# Side-chain replacements in a nanobody against a RovC-like domain

The target was the T6SS transcription factor RovC-like DNA binding domain-containing protein from Alphaproteobacteria.

Target sequence: MADQIAEDFADVPPKNDFVTDYDRQHLKLYARLLDAEADGAPLAEIVKVLFGIDAENEPERAQRLHAGHLGRARWMTENGYRSLIAG

Starting nanobody, numbered sequentially along the chain: EVQLVESGGGVVQPGRSLRLSCAASGFTFSKYAMHWVRQAPGKGLEWIGNIKADGKTKYNPSLKSLVTISRDDSTNTLYLQMNSLRAEDTAIYYCARIFFGYDDSSDSWGFLLSWGKGTLVTVSS

Backbone model:
Amino acid sequence: MADQIAEDFADVPPKNDFVTDYDRQHLKLYARLLDAEADGAPLAEIVKVLFGIDAENEPERAQRLHAGHLGRARWMTENGYRSLIAG
Amino acid sequence: EVQLVESGGGVVQPGRSLRLSCAASGFTFSKYAMHWVRQAPGKGLEWIGNIKADGKTKYNPSLKSLVTISRDDSTNTLYLQMNSLRAEDTAIYYCARIFFGYDDSSDSWGFLLSWGKGTLVTVSS
């Protein structure tokens, strides 16, 4: 049995205009995604390490997972100020 | 270690313009959206605007025509241009980065704001 740790993730995160419970449960994932992008890591390596997905076997899912979660992580760094700044 | 150092504040007459700078280090500046916020005396923090890694900007609608944010990724510097300054613009101005980090005190990952010590702008006749 190769996969014992359930990272409870959707293929694409909720796209609300506020920080969601899903977001708060996946902060480590978002951090690792942003770090991997800053380091220039290839998509296949990122999705294998972070989601347990083989990009050769599931190329469309790998792209959705990566783009969706990376996009959400970026959205939070751009738009999440309301949850951090009173008002 | 992440450092954000604001400068360029001071006493300025109403109606004048002022350009603030923020020197960034300790992270990959070119990959992050950067924010300006301010805190007037006796008030909470007010978001001024941001600039994304691709250079696109967004502003607080109440300030949209009075401020301009820019960045120079070659010098890791963020700028805030303020025009037609008024007494109500008196505040401590901060540059900020929003990021995800591990918080040892809670032993958990957090969604966090990192900012500098700020630079004081006083608009006084």

Every structure and binding effect described here was predicted by computation, not measured.

## CDR3 and the surface around target L84

The first design combined I98S and F111T in the binder's CDR3. I98 had rested against target T77, Y81 and L84, and F111 against target V19, L27, M76, G80 and L84. The pair was predicted to weaken binding severely. No reliable pose emerged, probably because two small polar side chains could not cover this largely hydrophobic surface.

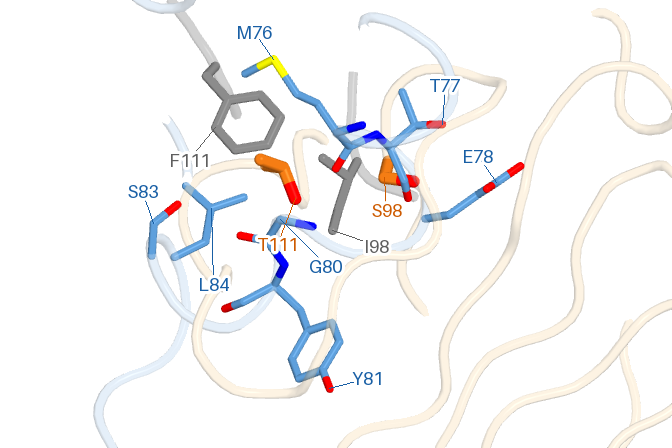
F111T and I98S overlaid on the earlier pose near target M76, Y81 and L84, with old side chains gray, new ones orange and target residues blue. The close-ups each come from a single predicted structure, whose polar contacts are dashed; the text follows the consensus of the predictions, so the two can differ.

F111L alone changed the same phenylalanine, which spanned target V19 to L84. This design was predicted to bind better and became the baseline. Leucine kept only target M76 and L84, while binder I98 gained target G80. A smaller hydrophobe may have let the loop settle differently.

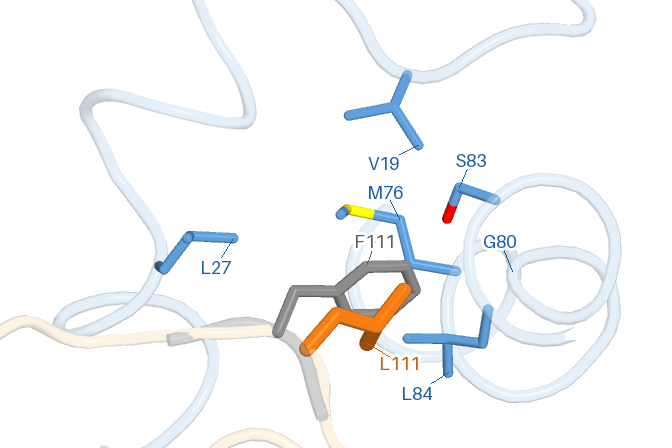
F111L among target V19, L27, M76 and L84.

Next came A53V, at a CDR2 position without lasting target contact, and G110E, where glycine grazed target L27. Together they were predicted to stabilize the complex, and both were kept. Neither new side chain added contacts, but binder K31 formed a salt bridge with target E37, so the benefit may have been indirect.

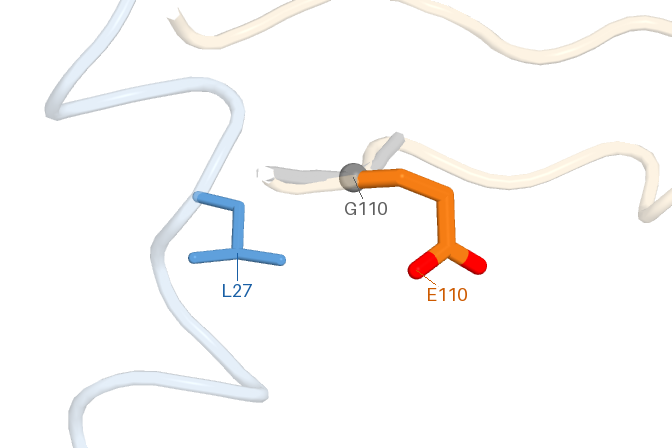
G110E beside target L27.

I98P and L113G replaced an isoleucine lying against target T77, G80, Y81 and L84 and a leucine brushing target L84 and I85. By the model, this design was far less likely to bind. It could not be placed with confidence; proline and glycine may have disturbed the loop's backbone while also removing hydrophobic surface.

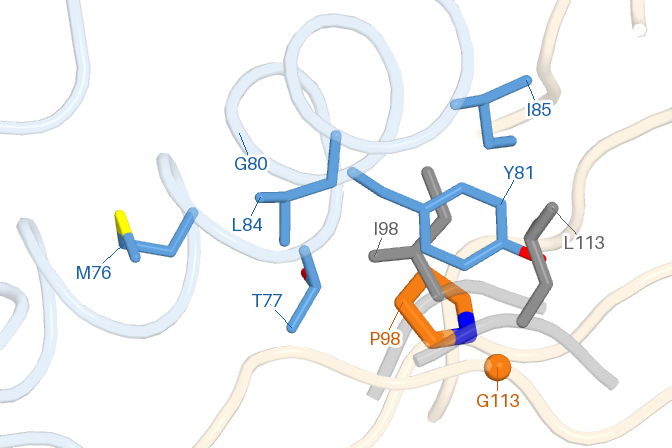
I98P and L113G near target T77, Y81, L84 and I85.

## CDR2 and target E78

K52M changed a lysine resting on target E78, and K58N one that skimmed target N79 and Y81. The design was predicted to bind worse. Methionine still met E78, asparagine made no lasting contact, and binder K31 lost its salt bridge. Removing positive charge beside a glutamate could have contributed, although the two replacements were not separated.

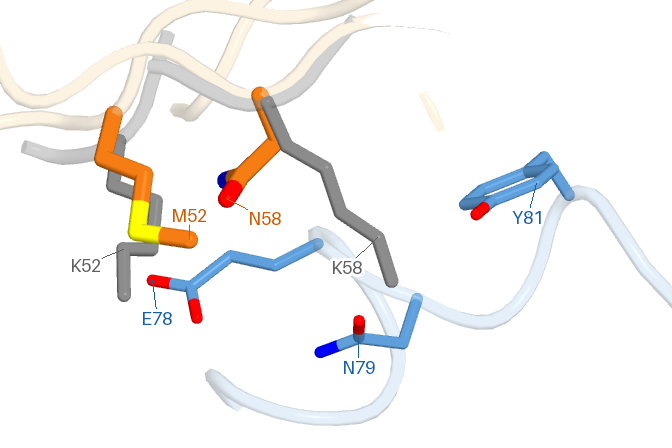
K52M and K58N facing target E78, N79 and Y81.

## CDR3, CDR1 and the target helix from L27 to A38

F99T and L112K altered two CDR3 residues in only glancing contact with target T77 and L84, respectively. The pair was predicted to be helpful and joined the baseline. Both new residues stayed peripheral; binder Y32 gained target A38, while the K31 salt bridge and binder A33's contact with target E78 disappeared. These shifts did not clearly explain the gain.

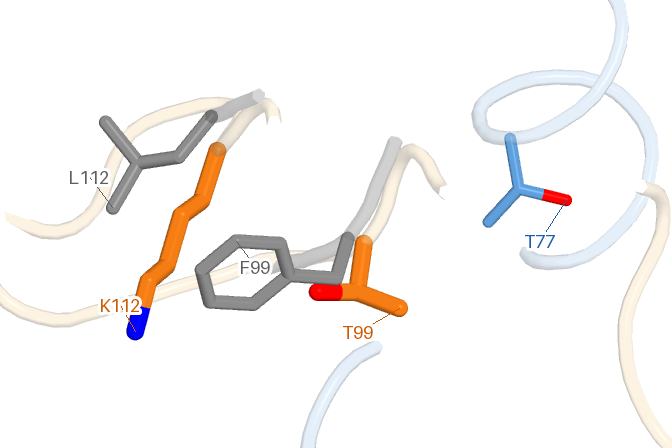
F99T and L112K, shown with target T77.

W109E, on its own, replaced a tryptophan lying across target L27, K28 and A31. It was predicted to destabilize the complex greatly. Glutamate retained L27 and K28 but lost A31. Any attraction to the target lysine apparently could not make up for the broad indole face on this helix.

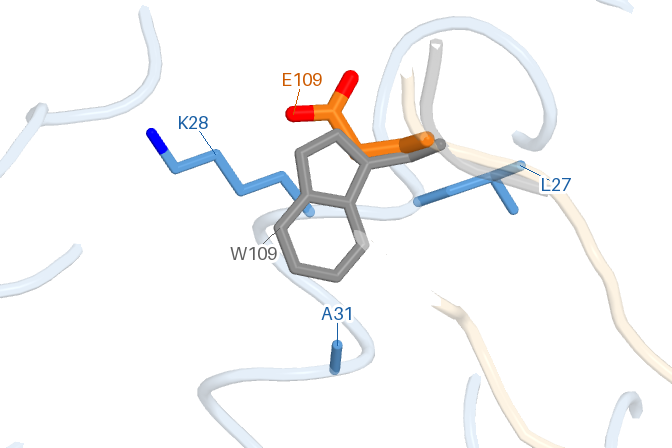
W109E against target L27, K28 and A31.

Y32R was paired with I98V. The CDR1 tyrosine had touched target L34 and A38, and the isoleucine target T77, G80, Y81 and L84. Predicted binding weakened. Arginine only brushed target L34 and D35, and valine kept just T77 and Y81, so thinner packing at either site could have been responsible.

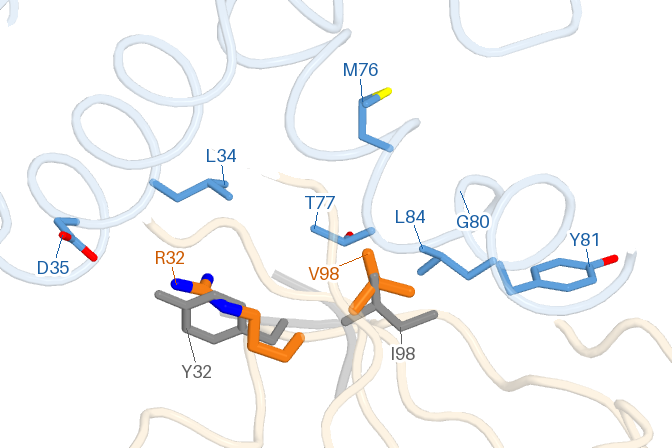
Y32R near target L34 and D35, and I98V near target T77 and Y81.

K31R and K52R exchanged lysines that sat against target A38 and E78, respectively. The model made this design less likely to bind. Both contacts survived, and R31 added a hydrogen bond to the backbone of target E37, but binder Y32 lost A38. With charge preserved, the bulkier arginines may simply have fitted less well.

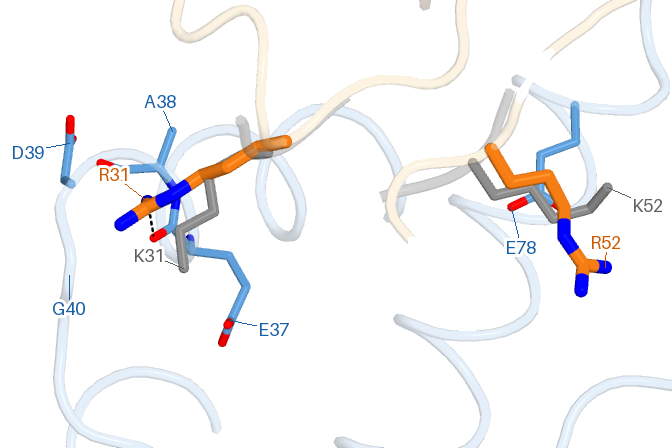
K31R and K52R with target E37, A38 and E78.

W109E was then combined with K58Q. The tryptophan had covered target L27, K28 and A31, while the lysine hydrogen-bonded to target N79 near the like charge of target R82. The combination was predicted to be very harmful. E109 now scarcely reached L27, and Q58 only grazed target E78 and N79. Given its effect alone, W109E probably accounted for much of the loss.

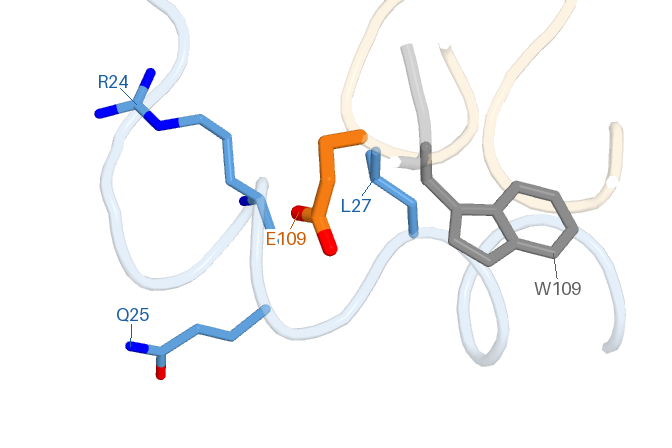
W109E near target R24, Q25 and L27, with the earlier binder overlaid on the new pose.

I98V and W109Y shortened the isoleucine on target T77, G80, Y81 and L84 and changed the ring on target L27, K28 and A31. This design was predicted to bind worse. Tyrosine held all three helix contacts, whereas valine kept only T77 and L84. Retaining a large aromatic face may explain why the loss was milder than with glutamate.

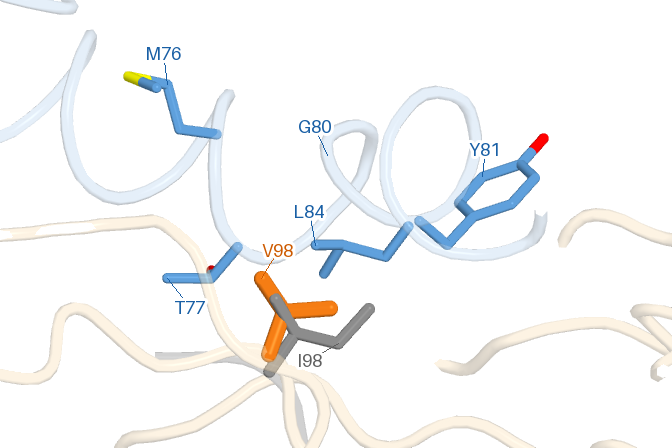
I98V among target T77, G80, Y81 and L84.

T99V replaced a threonine at the edge of target T77, and W109L the tryptophan across target L27, K28 and A31. Predicted binding fell sharply. Valine had no persistent contact, leucine missed A31, and binder F100 lost target A73. Hydrophobicity alone seemed insufficient at position 109, although T99V may have shared the blame.

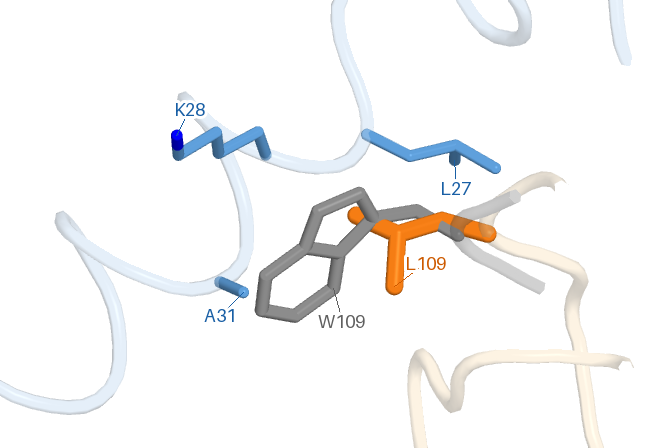
W109L beside target L27, K28 and A31.

## CDR3 and the patch around target M76

L111E put a carboxylate where leucine met target M76 and L84, alongside I98V at the position touching target T77, G80, Y81 and L84. The pair was predicted to destabilize the complex. Glutamate kept both of leucine's partners, but valine lost G80 and L84. Placing charge on a nonpolar patch was plausibly costly, yet the other I98V designs fared similarly, leaving glutamate's share uncertain.

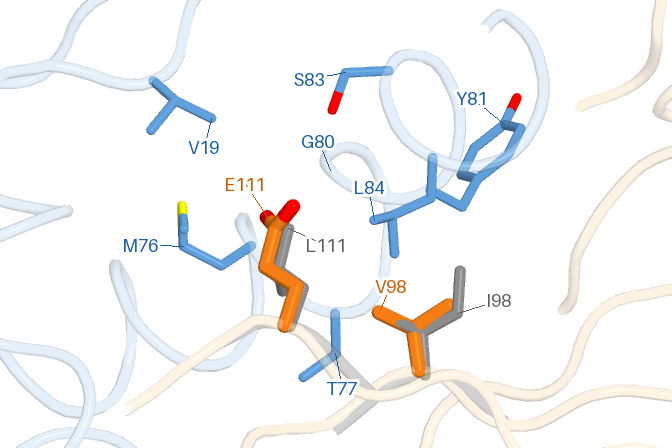
L111E and I98V near target M76, T77, Y81 and L84.

E110K reversed a charge that lightly touched target L27, and L111F restored phenylalanine where leucine contacted target M76 and L84. This design was predicted to strengthen binding and became the baseline. K110 stayed marginal, while F111 reached target V19, M76, G80, S83 and L84. Wider coverage may have helped, but leucine had been favored earlier, so the charge reversal or the changed surroundings could also have mattered.

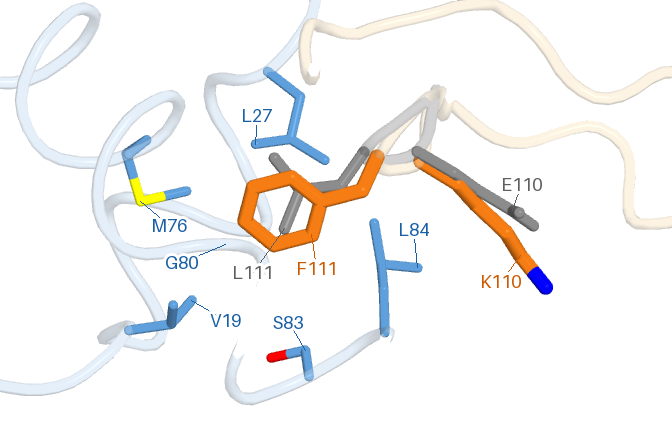
L111F and E110K with target V19, L27, M76, S83 and L84.

W109H and F111M changed both the tryptophan on target L27, K28 and A31 and the phenylalanine on the M76 patch. By the model, binding became much less likely. Histidine lost A31, and methionine lost target V19 and S83. Each probably offered too little flat surface, though their effects could not be separated.

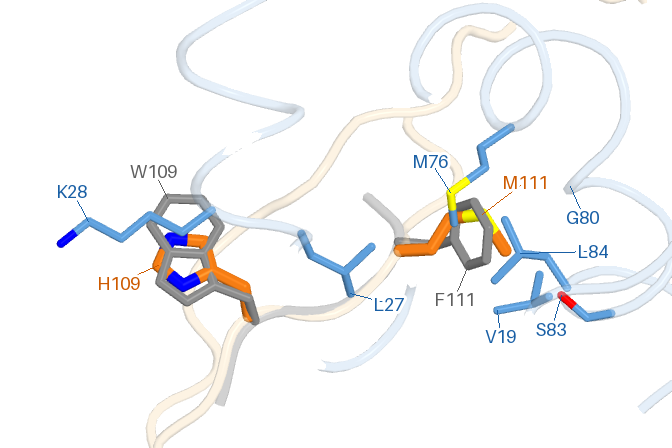
W109H near target L27 and K28, and F111M near target V19, M76 and L84.

F100Y added a hydroxyl to a ring nestled among target L27, Y30, A31, L34, M76 and T77, while K110Y replaced the lysine skimming target L27. The design was predicted to bind far worse. Y100 kept those neighbors and hydrogen-bonded to the backbone of target A73, and Y110 remained peripheral. Binder Y32, I98 and F111 each lost a partner, though I98 regained target T77, suggesting that accommodating the hydroxyl may have shifted the interface.

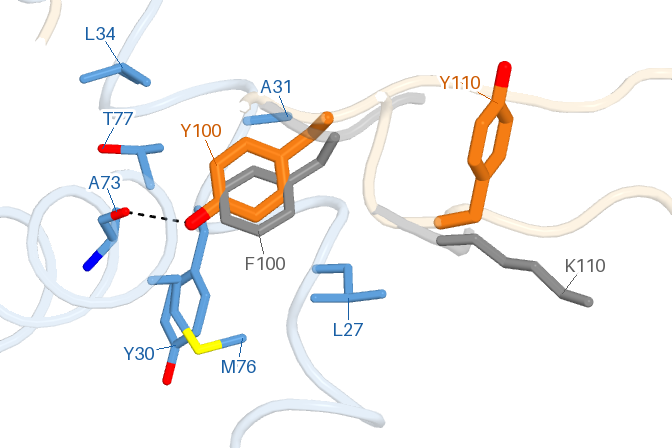
F100Y and K110Y with target L27, Y30, L34, A73 and M76.

K58S removed a lysine now hydrogen-bonded to target Y81, and F111R the ring on target V19, M76, G80, S83 and L84. The pair was predicted to weaken binding greatly. Serine made no lasting contact; arginine hydrogen-bonded to the backbones of target M76, N79 and G80 but lost V19 and S83. Those bonds apparently did not repay the lost contacts and the cost of burying charge.

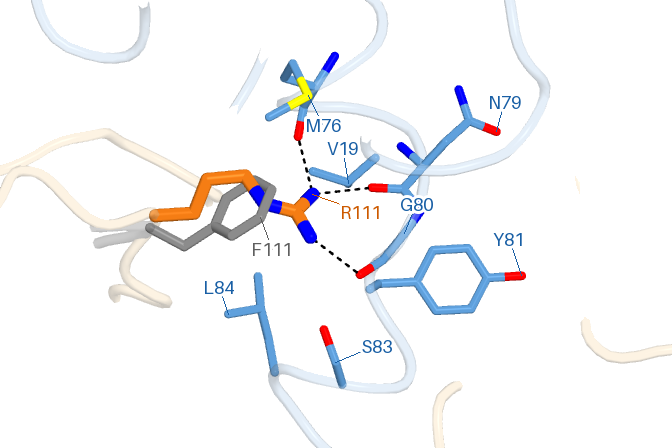
F111R among target M76, N79, G80 and L84.

## The whole interface

The best design was the baseline established by E110K and L111F. It differed from the start by A53V, F99T, G110K and L112K, and was predicted to bind far better, with a confidently modelled interface. All four differences lay at or beyond the edge of the contact surface, and none was tested alone.

Final sequence: EVQLVESGGGVVQPGRSLRLSCAASGFTFSKYAMHWVRQAPGKGLEWIGNIKVDGKTKYNPSLKSLVTISRDDSTNTLYLQMNSLRAEDTAIYYCARITFGYDDSSDSWKFKLSWGKGTLVTVSS

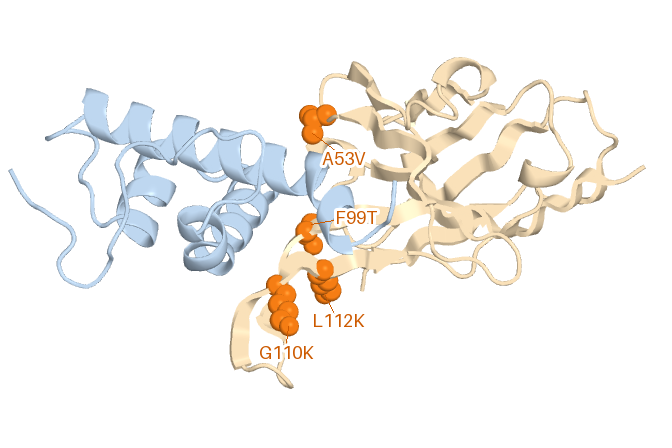
The final complex, with the target pale blue, the binder pale orange and side chains that differ from the start as orange spheres.

The predictions favored a hydrophobic CDR3 core: isoleucine at 98 against target Y81 and L84, phenylalanine at 100 among target Y30, L34 and M76, tryptophan at 109 reaching from target L27 to A31, and phenylalanine or leucine at 111, depending on context, over target M76 and L84. Around this core, they favored keeping binder K31 and Y32 on target A38, K52 on target E78 and K58 near target Y81. Binder H35 and N50 hydrogen-bonded to the target backbone, and framework V37, L45 and W47 covered target I85, but these were never varied.

The predictions disfavored designs that shrank position 98 or 109, or put polar or charged groups into the core, even when new hydrogen bonds formed. They left more room for polarity and charge at the lightly engaged binder positions 99, 110 and 112.